Designing a minibinder against an oyster butyrophilin-like protein

The surface covered by the binder is mostly a set of strands and adjoining loops on butyrophilin-like protein 1 from Ostreidae. It offers aromatic and aliphatic side chains, along with backbone groups available for hydrogen bonding.

Target sequence: MTDDGTFAWIIIAAVSLWWKLDSNGAVYAEGITQKLVDSGSQEVLECFIKNNKSEAKLIRWVKYSGMFPILIFQQMQHYPEFIKDGYLGRVRLVNQSSLELSDIRSSDEGLYECSITHTDGGKEELTHVHLKVKGNS

The starting binder has 73 residues, forming mostly helices and a short N-terminal strand: MLKFTLEEVFEAADEVLFEAYEINGEFGGGNLSREEFREKFEEIRENNSDEKLFEYLAKKYRVQLAVKLLERQ

A model of the two together, with the target as the first chain:
């Protein structure tokens, strides 16, 4: 392997699939998609199924309140879907696993996590989306 | 793509680690005050390379760091 500054950067970048530290000491969160929206608007929080070799058994959306994940939406095979009370009438799945959120409120702002579990028991697929509502200081 | 300075990350980590200490009893638990814990974290920072400490935090507290950093924005 050719050893240069690129190799050192790659090693730092591989510390976490999510967190990256570059040679200048800057830290990046490459695994988080950011959505900037207006209050009252509608937005799709994208989450795509990448494993096409088995069926999705569980699609789960949580929002973090401080360190704690709070369940927003869950669809599990053969079970009624779950929707948290503050989201009733404002969320649905689109494109199989993406969350459409309507009538967006300032209180919806935060870090969302989509998890997809497959029937084959394979690695859980995770997607993170930060929703920021304009004017919310 | 979200970008932070390493100092911002360590300031957030101080909060995350104190919560892990106080709520989950990590690091042996005990009766350290917030200020006493901050002093201990600063000792850890002084005795470890920034890269090594970052690697630990990024692996163990991946999501918690993100939540804390985004809240500070």
């Amino acid at each position: 392997m050719t050893d240069d500054g690129t190799f050192a950067w790659i090693i730092i970048a591989a510390v976490s699939l999510w967190w990256k530290l570059d040679s200048n000491g800057a830290v990046y969160a490459e695994g988080i998609t950011q959505k900037l929206v207006d209050s009252g608007s509608q937005e799709v929080l994208e989450c795509f199924i990448k494993n096409n070799k088995s069926e999705a058994k569980l699609i789960r959306w949580v929002k973090y309140s401080g360190m704690f994940p709070i369940l927003i939406f869950q669809q599990m095979q053969h079970y009624p879907e779950f929707i948290k009370d503050g989201y009733l009438g404002r969320v649905r799945l689109v494109n199989q696993s993406s969350l459409e959120l309507s009538d967006i409120r300032s209180s919806d702002e935060g870090l969302y996590e989509c998890s997809i579990t497959h029937t084959d028991g394979g690695k859980e697929e995770l997607t993170h989306v930060h929703l920021k509502v304009k004017g919310n200081s | 793509m979200l970008k932070f300075t390493l100092e911002e990350v360590f300031e957030a980590a101080d909060e995350v680690l104190f919560e892990a200490y106080e709520i989950n009893g990590e690091f042996g638990g005990g009766n350290l005050s917030r200020e006493e814990f901050r002093e201990k974290f600063e000792e850890i920072r002084e005795n470890n390379s920034d890269e090594k400490l970052f690697e630990y935090l990024a692996k163990k507290y991946r999501v918690q760091l993100a939540v804390k950093l985004l809240e500070r924005q």

All structures and binding effects here are computed, not measured, and may be mistaken. Each step makes substitutions in the incumbent, meaning the highest-ranked binder at that point, and is compared with it.

1. T5S, F18Y and Y61F together rank worse, so the starting design stays. Binder Thr5, in a loop, only grazes target Gly25 and Val27, while Phe18 in helix 1 and Tyr61 in another loop have no consistent partners. The variant cannot be placed reliably on the target, and the old contacts don't explain why.

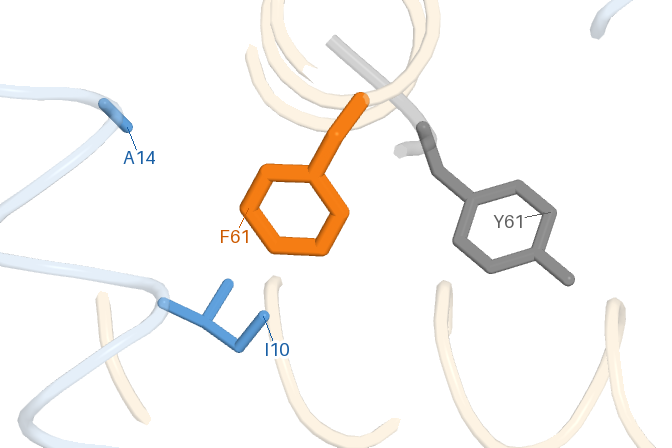
Y61F near target Ile10 and Ala14, with the old side chain gray, the new one orange and target residues blue. These views use one predicted model apiece and draw its polar contacts as dashes; the text follows the consensus of the predictions, so the two can differ.

2. R62P is predicted to strengthen binding and becomes the incumbent. Binder Arg62, at the start of helix 4, lies against target Trp18 and Trp19 and makes a backbone hydrogen bond to Trp19. Proline keeps only the bond, while binder Ala20 and Tyr61 gain contact with target Met67. Proline often suits the beginning of a helix, and its rigidity may hold the backbone ready for that bond.

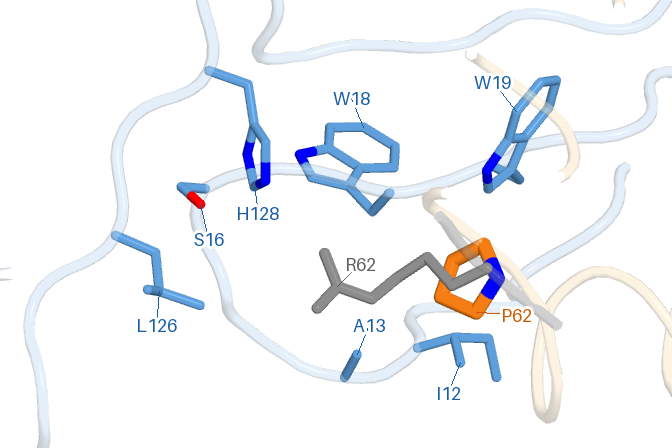
R62P with target Trp18, Trp19 and His128.

3. The combination of L2A, I23Q and K68E ranks lower and is dropped. In the binder's strand, Ala2 retains leucine's backbone hydrogen bond to target Ala29. Gln23 in helix 1 touches target Phe68 just as isoleucine does, and binder position 68 in helix 4 has no regular partner with either charge. Losing hydrophobic side chains could be the cost, but no single substitution can be blamed.

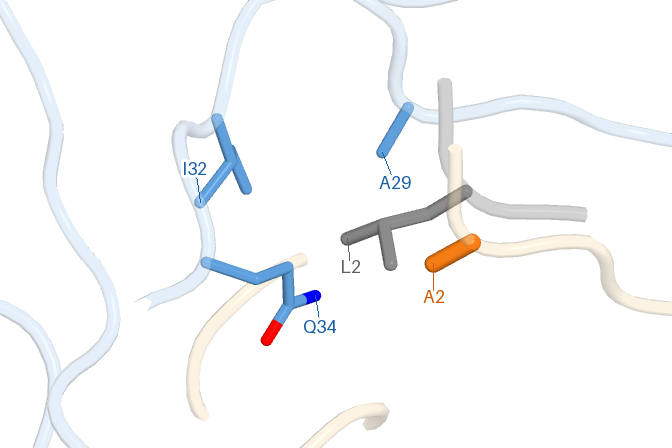
L2A with target Ala29, Ile32 and Gln34.

4. L70Y leaves the ranking about level, and leucine stays. Binder Leu70 in helix 4 rests against target His130, and the larger tyrosine also reaches target Ile32 and Gln34. The binder shifts, however: its Lys3 gains a salt bridge to target Asp22, while its Leu2 loses the backbone bond to target Ala29. The gains and losses may simply cancel.

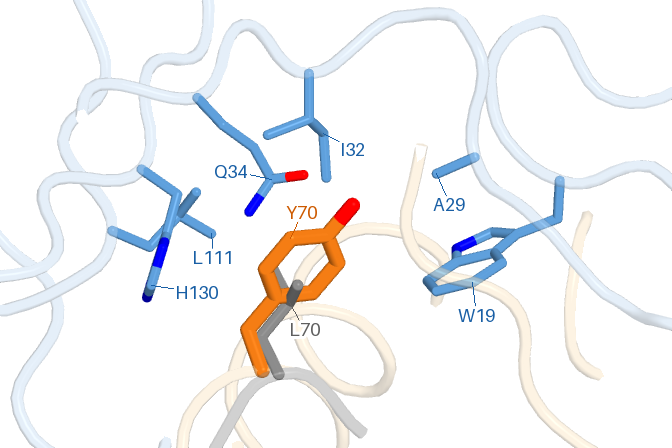
L70Y with target Ile32, Gln34 and His130.

5. P62L is expected to give a much weaker binder and is rejected. Binder Pro62 hydrogen-bonds through its backbone to target Trp19, whereas the leucine variant has no dependable bound arrangement. Both residues are nonpolar, which suggests that proline's value at the start of helix 4 lies in its shape and backbone restraint.

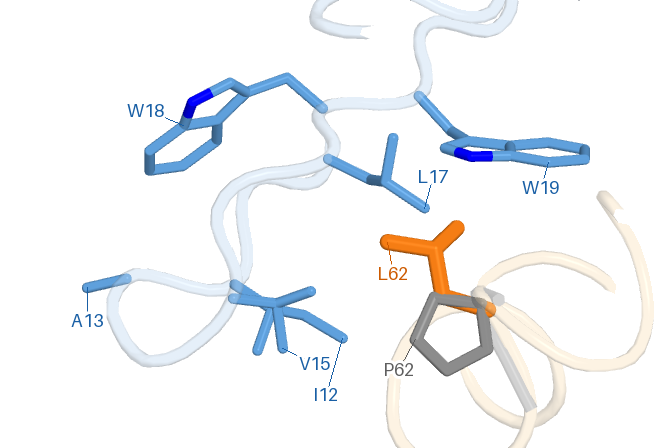
P62L with target Leu17, Trp18 and Trp19.

6. M1S, F54I and A58S rank higher as a set, and all are carried forward. At the binder's N-terminus, Ser1 keeps methionine's contact with target Glu30 but not Tyr28. In helix 3, Phe54 touches target Ile10, Trp19, Lys20, Leu21 and Val27, whereas isoleucine retains only Val27. Ser58 sits against target Trp19 as alanine does. Smaller residues may let the binder settle better, since its Lys3 and Leu6 now reach target Ala26 and Gly25 respectively, but the credit cannot be divided.

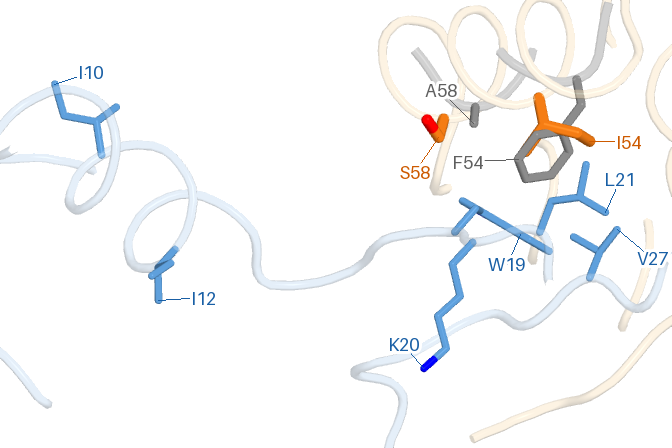
F54I and A58S with target Trp19, Lys20, Leu21 and Val27.

7. Combining S1M, T5S and P62R is predicted to weaken binding sharply, so the incumbent stands. Binder Met1 touches target Tyr28 instead of Glu30, and Ser5 loses threonine's glancing contact with target Gly25. Binder Arg62 keeps the backbone bond to target Trp19 and adds contacts with Val15 and Leu17. Removing proline is a plausible cause given step 2, though it is not isolated here.

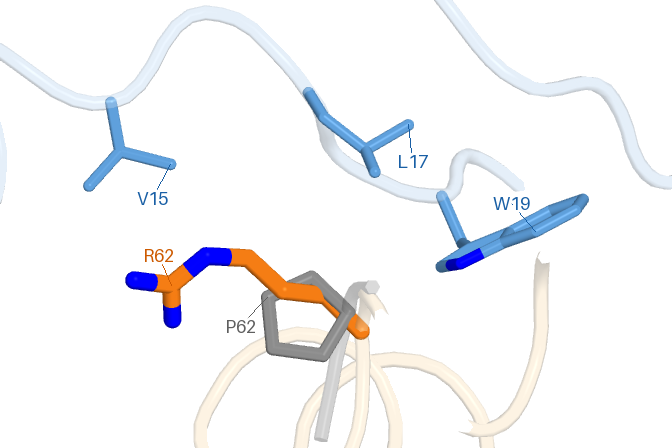
P62R with target Val15, Leu17 and Trp19.

8. F4V ranks far worse and is discarded. Binder Phe4 has two roles in the strand: its backbone pairs with target Val27, and its ring lies against target Trp19. Valine preserves the pairing and touches Val27, but no longer reaches the tryptophan. Although valine generally favors strands, that apparently cannot make up for the missing ring.

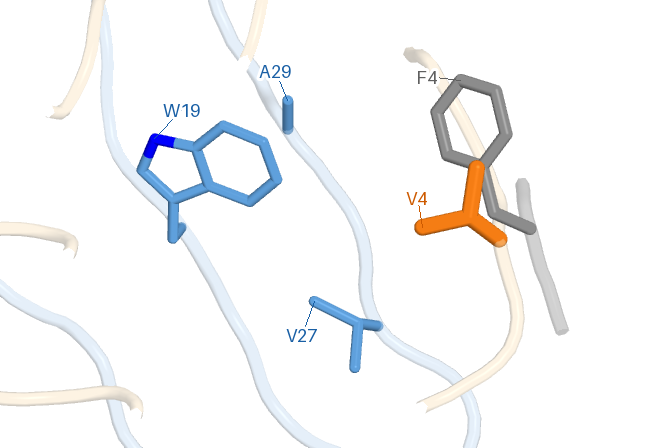
F4V with target Trp19, Val27 and Ala29.

9. With L6H, the design is expected to be a weaker binder, so Leu6 is retained. This helix 1 leucine covers target Leu21, Gly25 and Val27. Histidine stays near Gly25 and hydrogen-bonds to its backbone, but leaves both aliphatic side chains. The new bond seems a poor trade for that hydrophobic cover.

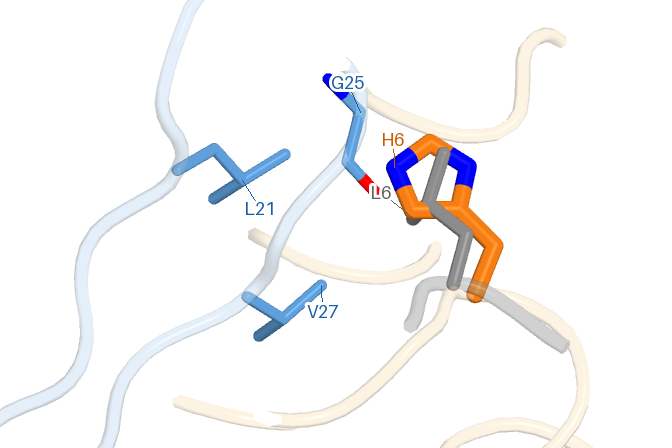
L6H with target Leu21, Gly25 and Val27.

10. F4W ranks about the same and does not replace the incumbent. Like phenylalanine, binder Trp4 meets target Trp19 and pairs through its backbone with Val27, and it additionally touches Ala29. The site appears to have room for a larger aromatic group without rewarding the extra surface.

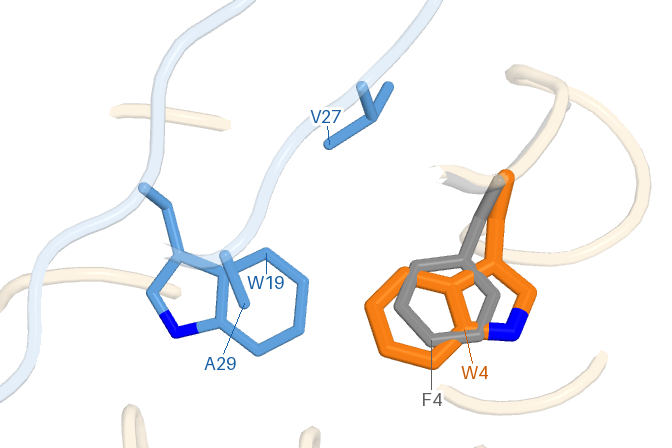
F4W with target Trp19, Val27 and Ala29.

11. P62R, Q64L and L70A together rank far lower, and none is kept. All lie in binder helix 4, where Pro62 bonds to target Trp19, Gln64 meets target Met67 and Leu70 meets target His130. The variant's position on the target is too uncertain to read new contacts from. Losing both the proline's restraint and the leucine's bulk could matter, but the effects are inseparable.

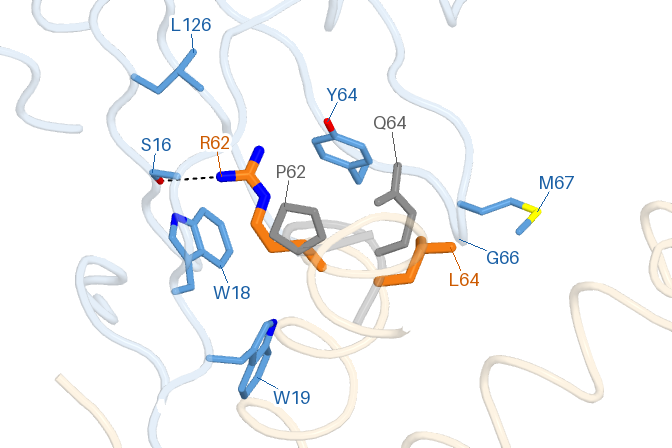
P62R and Q64L with target Trp19, Tyr64 and Met67.

12. V63S is predicted to weaken binding, and valine stays. Binder Val63 in helix 4 nestles among target Leu17, Tyr64 and His128. Serine still touches Tyr64 and forms hydrogen bonds to target Glu113 and His128, but gives up Leu17. A hydroxyl must shed water to make such bonds, so they may be worth less than valine's nonpolar fit.

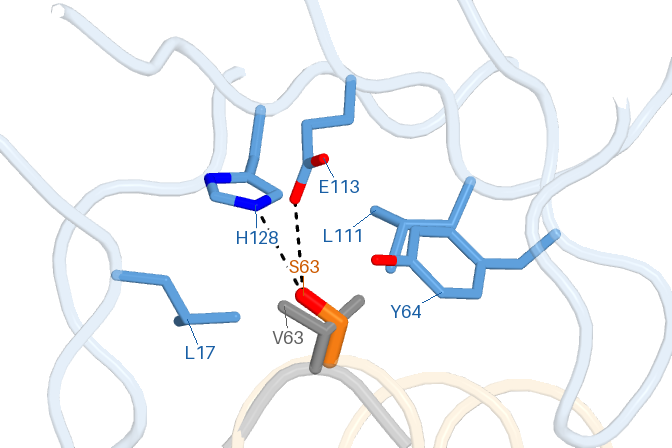
V63S with target Leu17, Tyr64, Glu113 and His128.

13. L70P ranks much worse and is set aside. Binder Leu70 contacts target His130, while proline has no lasting partner. Proline also lacks the amide hydrogen needed this far into a helix, so it probably distorts the end of helix 4. Tyrosine, which keeps both that hydrogen and the His130 contact, is tolerated in step 4.

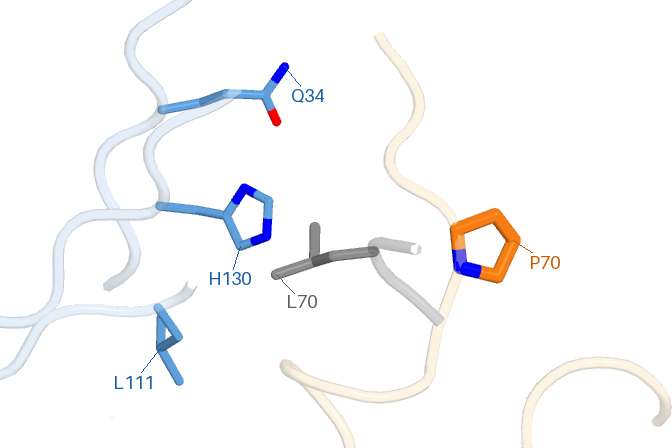
L70P with target Gln34, Leu111 and His130.

14. K59E ranks better and joins the incumbent. Neither lysine nor glutamate at this helix 3 position touches the target consistently. Nearby, binder Ile54 gains target Trp19 and Lys20, and binder Ser58 hydrogen-bonds to the Trp19 backbone. Those same contacts appear in the unfavorable step 13, so they don't explain the gain by themselves. The charge reversal may act indirectly, through electrostatics or helix positioning.

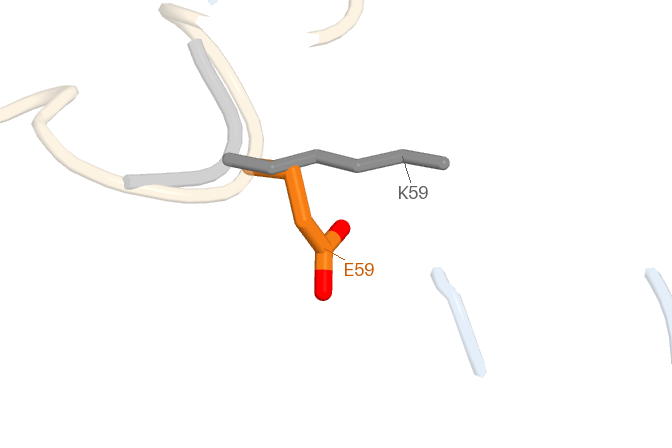
K59E, with no target residue close enough to be drawn.

15. S1W, A66E and L70S are expected to make a far weaker binder, and the incumbent holds. Binder Ser1 only brushes target Tyr28, Ala29 and Glu30. In helix 4, Ala66 lightly meets target Leu17, Trp19, Ile32 and Leu111, and Leu70 rests on target His130. No credible placement emerges for the variant. A carboxylate in the hydrophobic surroundings of position 66 could be costly, although either accompanying substitution might also contribute.

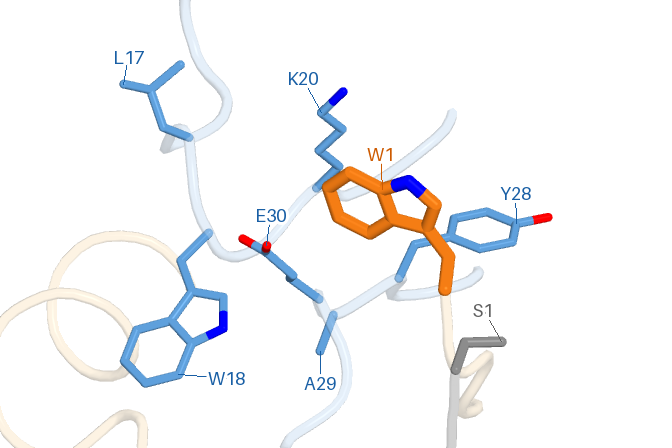
S1W with target Tyr28, Ala29 and Glu30.

16. F4Y makes little difference to the ranking, so phenylalanine remains. Binder Tyr4 preserves both the ring contact with target Trp19 and the strand pairing with Val27. The added hydroxyl finds no evident partner, consistent with the aromatic ring being the useful part.

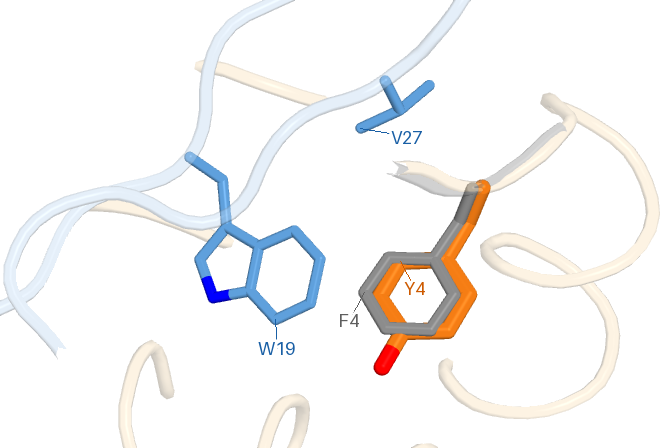
F4Y with target Trp19 and Val27.

17. F4A is predicted to weaken binding greatly and is not adopted. Binder Ala4 keeps the backbone bond to target Val27 but loses Trp19. Binder Leu2 now touches that tryptophan, evidently without compensating. As with valine, strand pairing alone seems insufficient.

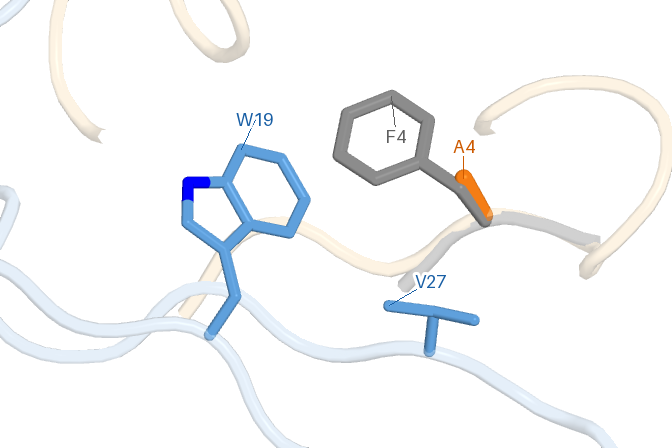
F4A with target Trp19 and Val27.

18. L2Q ranks far lower, leaving the incumbent in place. Binder Leu2 pairs through its backbone with target Ala29 and leans on Gln34. Glutamine loses both interactions and merely skims target Val27, Tyr28 and Ala29. Since alanine keeps the backbone bond in step 3, a nonpolar side chain may help seat this end of the strand.

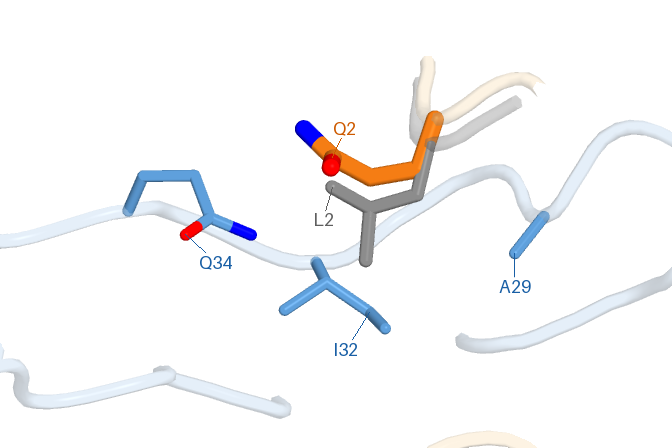
L2Q with target Ala29, Ile32 and Gln34.

19. E51P, V63S and L65V together rank far worse and are not retained. Binder Glu51 in helix 3 has only fleeting contact with target Leu21. In helix 4, Val63 meets target Tyr64 and His128, and Leu65 meets target Trp19. The variant yields no trustworthy complex. V63S is already unfavorable alone in step 12, and the proline or the shorter side chain at 65 may add to the penalty.

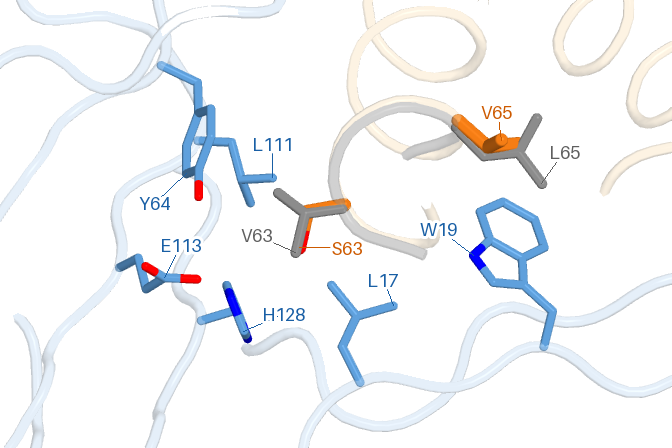
V63S and L65V, overlaid on the earlier design's pose, with target Trp19, Tyr64 and His128.

The best design overall comes from step 14 and carries M1S, F54I, A58S, K59E and R62P. It ranks far higher than the starting binder, and its interface is predicted with confidence.

Final sequence: SLKFTLEEVFEAADEVLFEAYEINGEFGGGNLSREEFREKFEEIRENNSDEKLIEYLSEKYPVQLAVKLLERQ

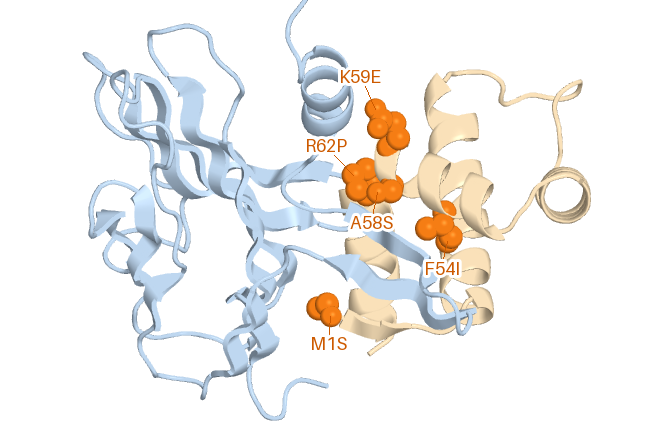
The whole final complex, with the target pale blue, the binder pale orange and side chains that differ from the start as orange spheres.

For this target, the predictions favor a binder that surrounds target Trp19 and pairs a strand with target Val27 and Ala29. On that strand, binder position 4 needs an aromatic ring, with Phe, Tyr and Trp about equal, and position 2 does best with leucine among the residues tried. Binder positions 6 and 63 favor aliphatic side chains, facing target Val27 and target Tyr64 and His128 respectively. Proline is preferred at binder position 62, where helix 4 begins and bonds to Trp19, and position 70 accepts leucine or tyrosine against target His130.

Binder Ile54, Ser58, Leu65 and Leu69 complete the modelled enclosure of Trp19, although none is tested alone, and glutamate is favored over lysine at 59 for reasons that remain unclear. The predictions argue against small residues at binder position 4, glutamine at 2, leucine or arginine at 62, proline at 70, and trading hydrophobic contact at 6 or 63 for hydrogen bonds.